# Reading a nanobody interface on RraB

The target is RraB, a protein inhibitor of ribonuclease E from Pseudomonadota.

Target sequence: MARDYEQFPDDENGDVLFRMMEHGDNLSKRREVNFSVVFPTDEAALEFAVHLLKNGQKVSLSPNEVTAHPNMIPSHENITGYENLLATDAAKWDGRNDGWGSFQQD

Starting nanobody (VHH): EVQLVESGGGVVQPGGSLRLSCVASRITYGYGRMAWYRQTPGNQRDWLATISARGDAEYADSVKGRFTVSRDNAKNTVYLQMNSLRPEDTALYYCRDKLLDYWGQGTLVTVSS

Predicted starting complex, target first:
């Protein structure tokens, strides 16, 4: 299949999204997308989770990890933009993005 | 149609090795944390190993040095290499997508006594 590099730029997220489409995911459908951010300590993770909650985000907390659950259309722009937002906000606590995922939509 | 399917279980003698696979469909789990657990009858599921999206691994003390978790993101597959198997490793083995909190149905490992 020919790859549209405007929709699927030649980077990690573009590769993921292209594979999702190749396996039948309807990328035009809004869905919950789950983003993981990991921290050096449980305390940093907790403080970050509180930060996201205060900004209206749906979150889950586990030891040294926060998962954000935004609802979005998973375009490259939306995925990459939200990853960048999380990375910028998590920097105060030495947090790092650790991947994202969603259930496939038909 | 969302599936996490474990395979590679079987009967093996003490000291033997097995490699388990966990294949995902309709999930993009190759970009989140995945974990392996095991369960014996009458007991809760025990955590064994976790692998991050970037491939960094953590292990329970009971399996450290004997088990190795790895992943192939292009194949949506996570592996558990189990070496130096012991009768107490006999269990039903599950993979879990921690990001989506989703479990497979399990594959049975029997270490002969």
């Amino acid at each position: 299949m020919a790859r549209d590099y405007e929709q699927f730029p030649d980077d990690e997220n573009g590769d993921v999204l292209f594979r999702m489409m190749e396996h039948g995911d309807n990328l035009s459908k809004r869905r919950e997308v789950n983003f993981s951010v990991v921290f050096p300590t449980d305390e940093a993770a907790l403080e970050f989770a509180v930060h996201l909650l205060k900004n209206g985000q749906k979150v889950s907390l586990s030891p040294n990890e926060v998962t954000a659950h935004p609802n979005m259309i998973p375009s490259h722009e939306n995925i990459t933009g939200y990853e960048n937002l999380l990375a910028t906000d998590a920097a105060k606590w030495d947090g790092r993005n650790d991947g994202w995922g969603s259930f496939q939509q038909d | 149609e969302v599936q996490l399917v474990e395979s590679g279980g079987g009967v093996v003698q003490p000291g033997g090795s097995l490699r388990l696979s966990c294949v995902a469909s309709r999930i993009t789990y190759g970009y989140g944390r995945m974990a392996w657990y095991r369960q014996t009858p009458g007991n809760q599921r025990d955590w064994l190993a976790t692998i991050s999206a970037r491939g960094d691994a953590e292990y329970a003390d009971s399996v450290k040095g004997r088990f190795t978790v790895s992943r192939d993101n292009a194949k949506n597959t996570v592996y558990l290499q189990m070496n130096s198997l012991r009768p107490e490793d006999t269990a039903l083995y599950y993979c879990r997508d921690k990001l989506l909190d989703y479990w497979g149905q399990g594959t049975l490992v029997t270490v002969s006594s």

Both chains are numbered sequentially, without an antibody numbering scheme. The site on RraB combines a sheet, including N34, S36, E65 and the stretch from D98 to F103, with a neighbouring helical surface around V16 and M20 and a tail bearing Q104 and D106.

All structures and binding outcomes here are computed, not measured. Every change is in the binder, and each design is compared with the baseline, the best design so far.

## Design 1

What follows from R26K, T28V, L100R and Y102A? Binder R26 forms a salt bridge with target D106, T28 hydrogen-bonds to the backbone of target S102, and L100 and Y102 rest against target F103.

Prediction: The modelled interaction gets much weaker, and no reliable pose emerges. Losing the threonine hydroxyl and the nonpolar cover on target F103 may both contribute.

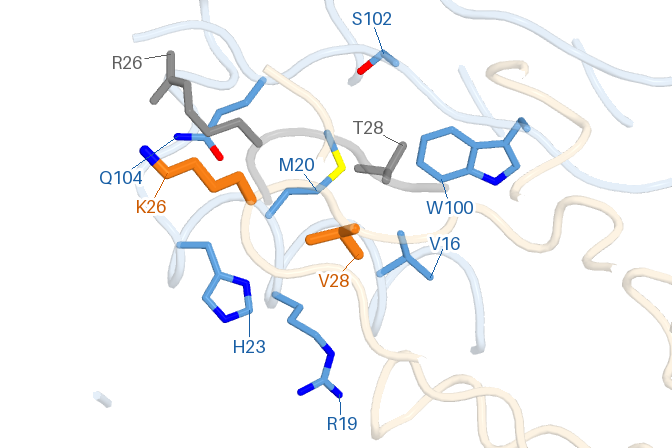
T28V and R26K near target M20, S102 and Q104, with old side chains gray, new ones orange and target residues blue. Each close-up shows one of several predicted models, with close polar atoms joined by dashes; the text goes by what most predictions agree on, which may be fewer bonds.

## Design 2

How do Y31P, S52W and L99R fare? Binder Y31 touches target V16 and bonds to the W100 backbone, S52 grazes target D98, and L99 lies against target N34, S36 and W100.

Prediction: This is a poorer predicted binder, with an uncertain placement. Arginine may suit the leucine's uncharged surroundings badly, though no change is tested alone.

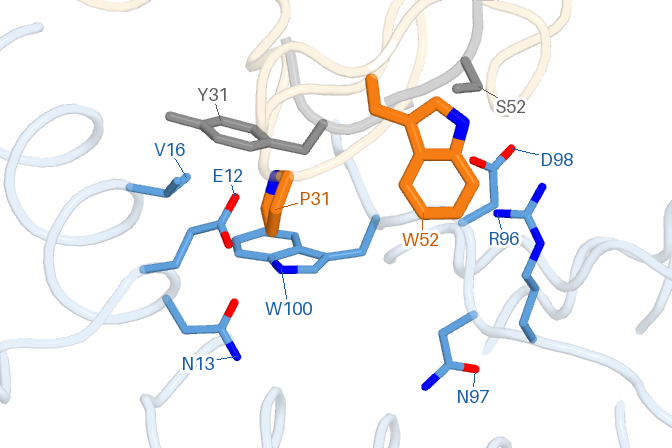
Y31P and S52W near target V16, D98 and W100.

## Design 3

What about T28D, Y31I, R33Q and L99T? Binder T28 and Y31 bond to the target's strand, R33 pairs with target E65, and L99 contacts target W100.

Prediction: The design underperforms badly in silico and finds no dependable pose. Removing a positive charge and adding a negative one probably works against this acidic target.

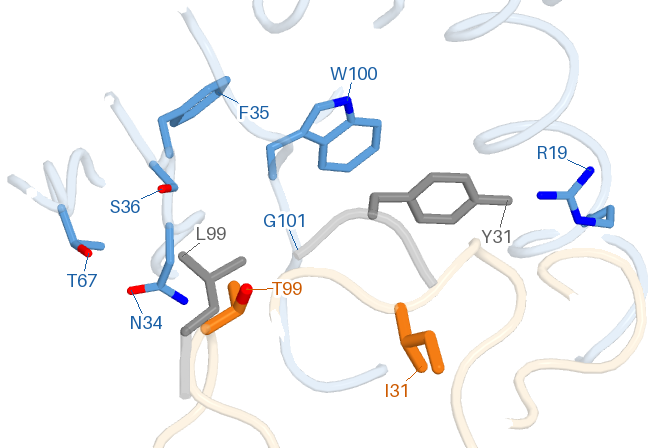
L99T and Y31I near target N34, S36 and W100, with the variant overlaid on the earlier pose.

## Design 4

What happens with R26Y, Y31I and L100Y? Binder R26 engages target Q104 and D106, Y31 meets target V16, and L100 touches target N34, S102 and F103.

Prediction: The modelled interface deteriorates, leaving the binding mode unresolved. Tyrosine cannot reproduce the arginine's salt bridge, which is one possible cost.

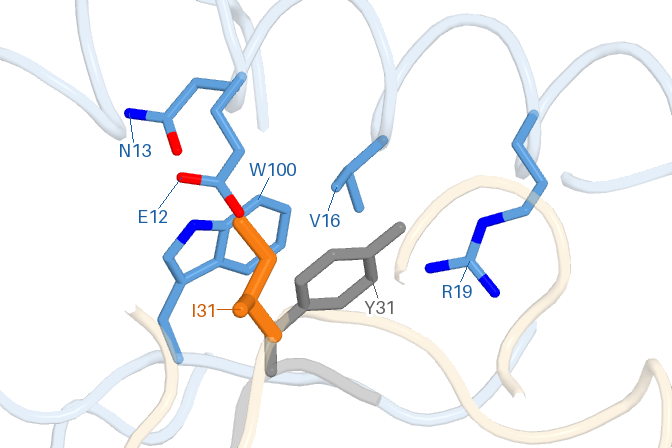
Y31I near target E12, V16 and W100.

## Design 5

How does the binder respond to T28K and R33K? Its T28 sits against target M20 and bonds to S102, while its R33 reaches target E65 and D98.

Prediction: The pair is predicted to be harmful, and no trustworthy pose results. Lysine keeps the charge at 33 but lacks arginine's broad hydrogen-bonding head, and it may fit poorly at 28.

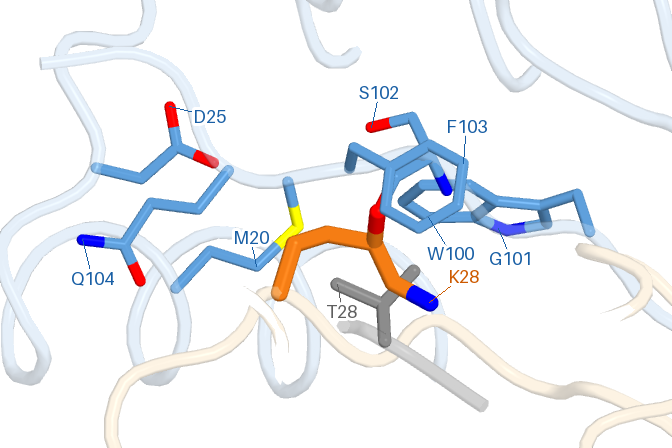
T28K near target M20, S102 and Q104.

## Design 6

What do T28S, A53G and E58D do? Binder T28 contacts target M20 and S102, A53 touches and bonds to target D98, and E58 has no lasting partner.

Prediction: Together they are predicted to be harmless, and the baseline stays. Serine retains the threonine's contacts, plausibly because it keeps the hydroxyl. Binder G53 and D58 make no stable contact, and Y31 leaves target V16, at no evident net cost.

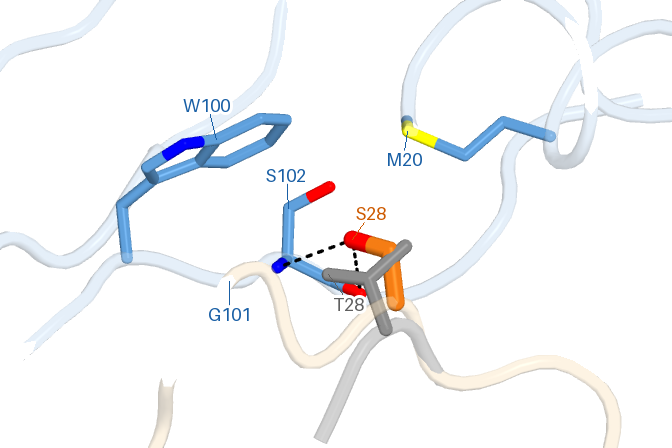
T28S near target M20 and S102.

## Design 7

And T28S with S52W, A53F and E58R? Binder T28 bonds to target S102, S52 and A53 adjoin target D98, and E58 touches nothing consistently.

Prediction: The modelled interaction is about as strong as before, so the baseline stands. In a shifted pose, binder S28 meets target Q104, W52 packs against and bonds to target D98, and F53 reaches target D15, V16 and R19. R58 only brushes target D98. The new packing may offset the bonds given up.

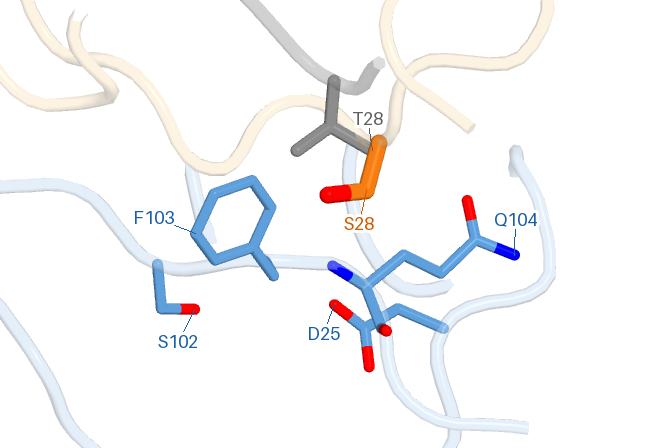
T28S near target S102 and Q104, with the old binder overlaid on the new pose.

## Design 8

What comes of Y31K, R33T, A53I and L100F? The old residues contact target V16, E65, D98 and F103, respectively.

Prediction: This design underperforms in silico. Binder K31 gains salt bridges to target E12 and E83, and F100 stays on target F103. However, T33 trades the E65 salt bridge for a hydrogen bond to target D98, and I53 merely skims target E12. Binder R26 and T28 also lose their backbone pairing with the target, which the new charge pairs apparently cannot make up for.

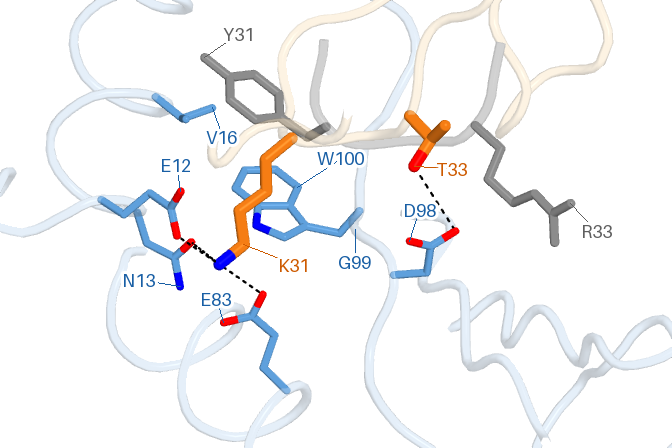
Y31K and R33T near target E12, E83 and D98.

## Design 9

Where do S52W and Y102R lead? Binder S52 scarcely meets target D98, and Y102 leans on target F103.

Prediction: The modelled interaction gets weaker, with no convincing pose. W52 is accommodated in design 7, so suspicion leans toward arginine beside target F103, though the other changes differ.

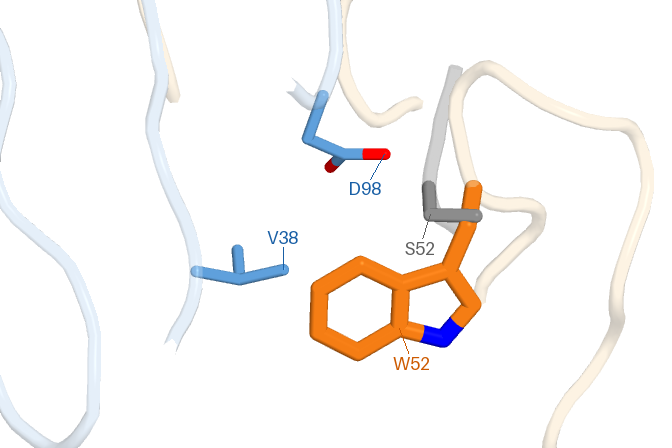
S52W near target V38 and D98.

## Design 10

What is the effect of T28Y and L99Y? Binder T28 contacts target M20 and S102, and L99 nestles among target N34, S36 and W100.

Prediction: The result is a poorer predicted binder. Both tyrosines make only glancing contact. Binder K98 gains a salt bridge with target E65, but R26 and A53 lose backbone bonds to target Q104 and D98. The large rings may prevent close seating.

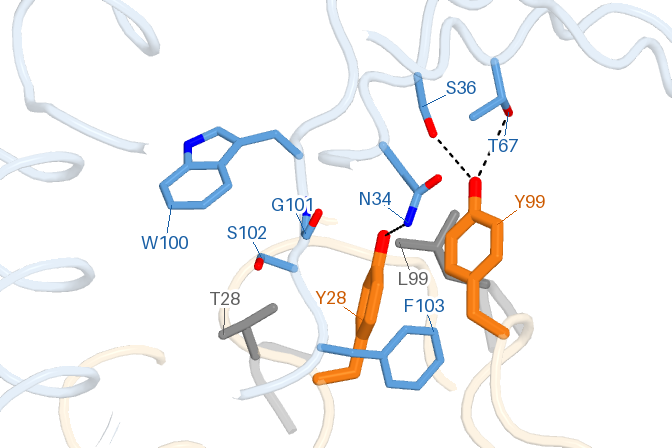
L99Y and T28Y near target N34, S36 and S102, with the old binder overlaid on the new pose.

## Design 11

How do R26Y, I27V, Y31R and G32N play out? Binder R26 pairs with target D106, I27 touches target F103, Y31 bonds to target W100, and G32 lightly meets target D98 and W100.

Prediction: The modelled interface deteriorates and its geometry is uncertain. As in design 4, losing the D106 salt bridge is a candidate cause.

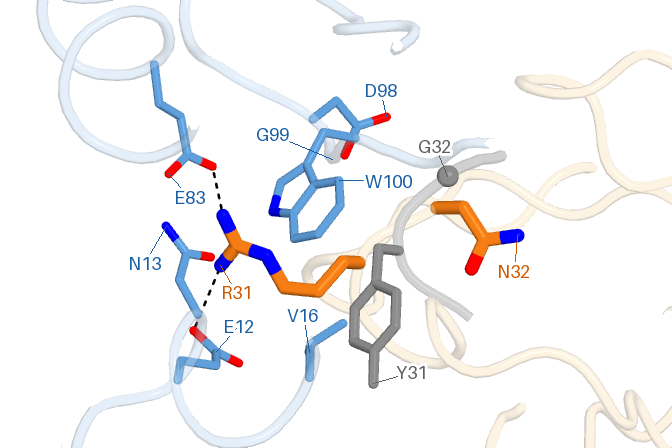
Y31R and G32N near target E12, D98 and W100.

## Design 12

What follows from T28H, G32L and S52W? Binder T28 contacts target M20 and S102, while G32 and S52 only skim target D98.

Prediction: The modelled interaction gets much stronger, and this becomes the baseline. Binder H28 keeps the M20 contact and S102 backbone pairing, and adds packing and a hydrogen bond with target Q104. W52 lies against target D98, while L32 has no steady partner. Binder R33 gains bonds to target S36 and D98, and R54 to D98, although Y31 leaves target V16.

Histidine's compact polar ring seems suited to bridging a methionine and an amide, but the changes share the credit.

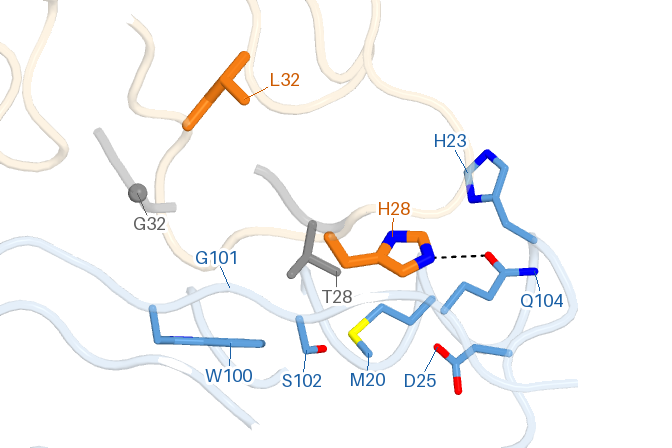
T28H and G32L near target M20, S102 and Q104.

## Design 13

What about G30S, Y31P, D56G and E58R? Binder G30 pairs with the target W100 backbone, Y31 now touches target E12, and D56 and E58 lack stable contacts.

Prediction: The design outperforms in silico and is carried forward. Binder S30 keeps the backbone bond, hydrogen-bonds to target N13 and fits against V16 and W100. P31 still touches target E12, and binder R54 switches its salt bridge from target D98 to E12. Serine plausibly fills a small gap. G56 and R58 make no lasting contact, but the lost acids may ease repulsion.

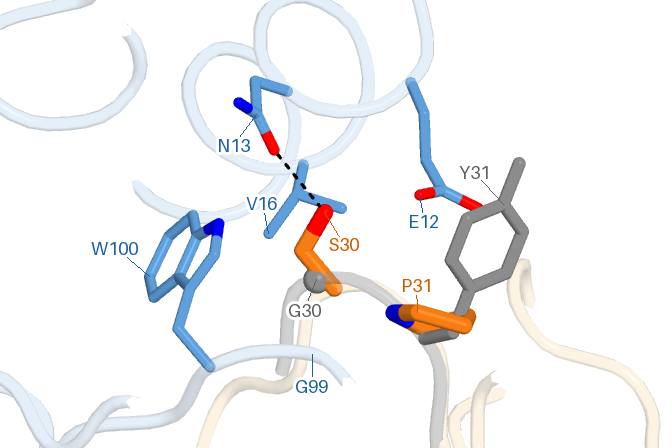
G30S and Y31P near target E12, N13, V16 and W100.

## Design 14

How do H28T, P31F, W52S and L100F fare? Binder H28 bonds to target Q104, P31 touches target E12, W52 covers target V38 and D98, and L100 meets target F103.

Prediction: They are predicted to be very harmful. Binder T28 loses target Q104, S52 hardly reaches target D98, and S30 loses target N13 and V16. F31 keeps target E12 and F100 adds target N34, evidently too little in return. This supports a role for H28 and W52 without separating them.

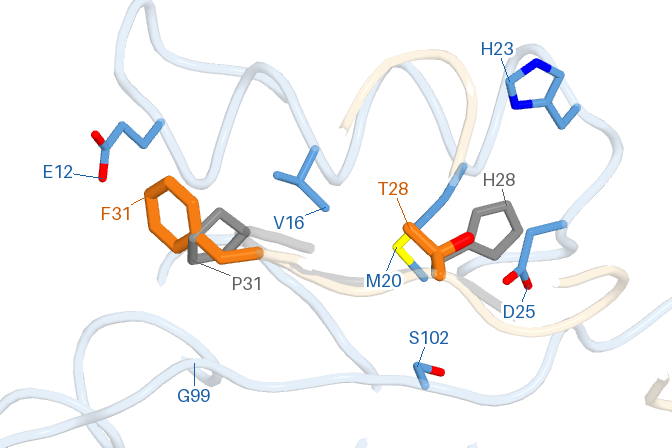
H28T and P31F near target E12, M20 and S102.

## Design 15

What do S30G, R54S, L99Y and L100F do? Binder S30 bonds to target N13, R54 engages target E12 and D98, L99 touches target N34, S36 and W100, and L100 touches target F103.

Prediction: The modelled interface deteriorates sharply. Binder Y99 bonds to the target backbone from D98 to W100, and F100 adds target N34. Yet G30 keeps only its backbone bond and S54 forfeits the salt bridge. Those losses near the target's helix probably outweigh the gains.

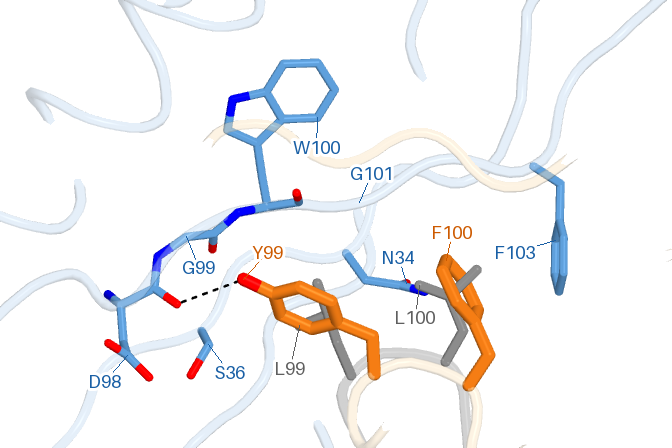
L99Y and L100F near target N34, W100 and F103.

## Design 16

What happens with A53G and Y102D? Binder A53 touches and bonds to target D98, and Y102 rests on target F103.

Prediction: This is a better predicted binder and becomes the baseline. Binder G53 retains the backbone bond, D102 has no persistent contact, and R26 and L99 lose some packing. The contacts do not explain the gain, though glycine's flexibility might ease the CDR2 turn.

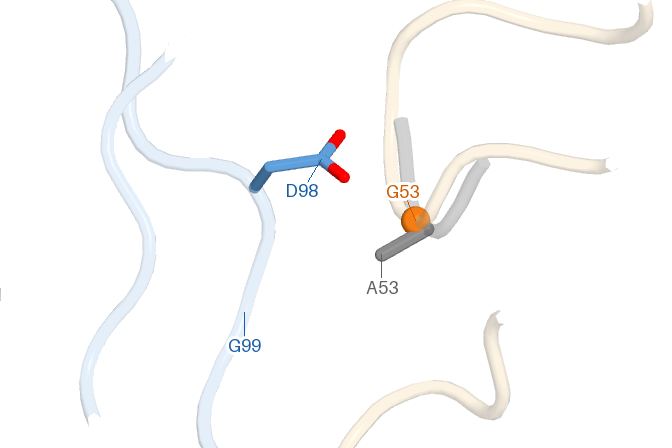
A53G near target D98 and G99.

## Design 17

Where do Y29Q, P31Y, G55S and K98H lead? Binder Y29 grazes target V16 and W100, P31 touches target E12, and G55 skims target R96 and D98. Binder K98 bonds to target S62 and T67 and pairs with E65.

Prediction: The design underperforms heavily in silico. The pose moves, and binder Q29 reaches target M20 and Q104, but Y31 loses contact, S55 just brushes target E12, and H98 scarcely meets target E65. Binder S30 and W52 also lose contacts. Shorter, mostly neutral histidine probably cannot sustain the lysine's network.

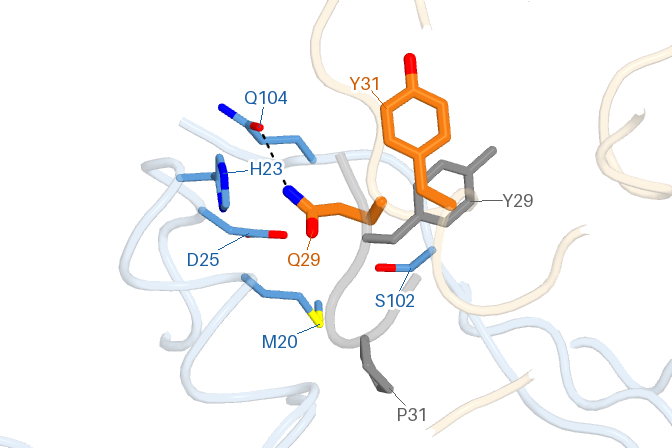
Y29Q and P31Y with target M20, H23 and Q104, the old binder overlaid on the new pose.

## Design 18

What comes of R26H, Y29F and L100Q? Binder R26 holds target Q104 and D106, Y29 lightly touches target V16 and W100, and L100 lies on target F103.

Prediction: The modelled interaction gets far weaker. In an altered pose, binder F29 settles on target M20 and H23, which H28 loses. H26 gives up the salt bridge, and both Q100 and V2 lose target F103. The binder's grip on this end of the strand seems to loosen.

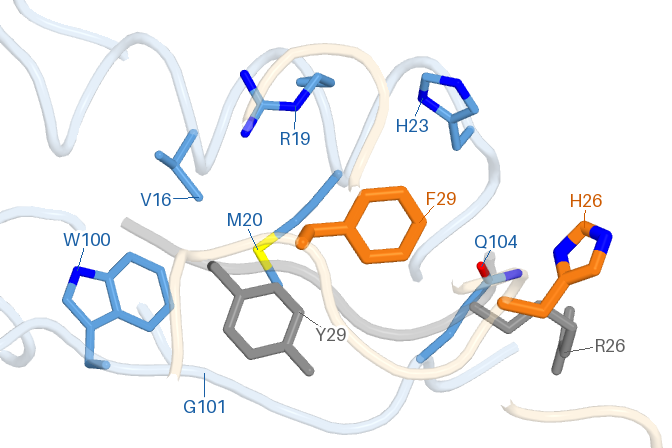
Y29F and R26H near target M20, H23 and Q104.

## What the predictions favor

Design 16 is the best overall, with a confidently modelled interface and far better predicted binding than the start. It carries T28H, G30S, Y31P, G32L, S52W, A53G, D56G, E58R and Y102D.

Final sequence: EVQLVESGGGVVQPGGSLRLSCVASRIHYSPLRMAWYRQTPGNQRDWLATIWGRGGARYADSVKGRFTVSRDNAKNTVYLQMNSLRPEDTALYYCRDKLLDDWGQGTLVTVSS

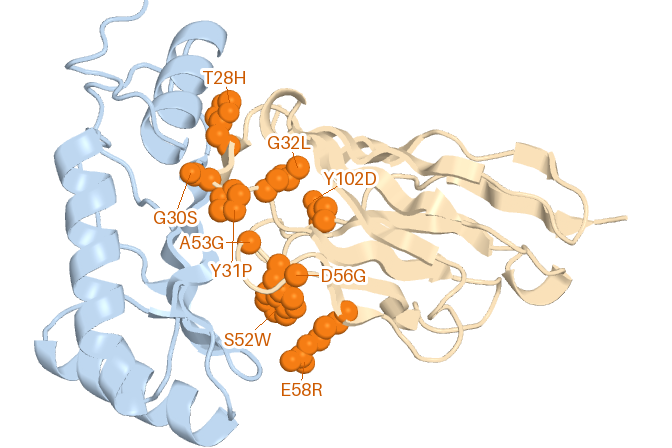
The final complex, with the target pale blue, the binder pale orange and side chains that differ from the start as orange spheres.

The predictions favor a CDR1 whose backbone pairs with the target's strand, through binder positions 26, 28 and 30 against target Q104, S102 and W100. Histidine at 28 reaches target M20, H23 and Q104, and a small hydroxyl side chain at 30 fits by target N13 and V16.

Long, positive side chains are favored opposite the target's acids: binder R26 at D106, R33 at E65 and D98, R54 at E12, and K98 at E65. Binder W52 supplies a broad ring over target V38 and D98. Nonpolar V2, I27 and L100 cover target F103, and L99 meets target N34.

Because the changes come in groups, single preferences remain inferences. The predictions argue against replacing those basic residues or the leucines at 99 and 100, even with larger aromatics, and against buying new contacts at the cost of the backbone pairing.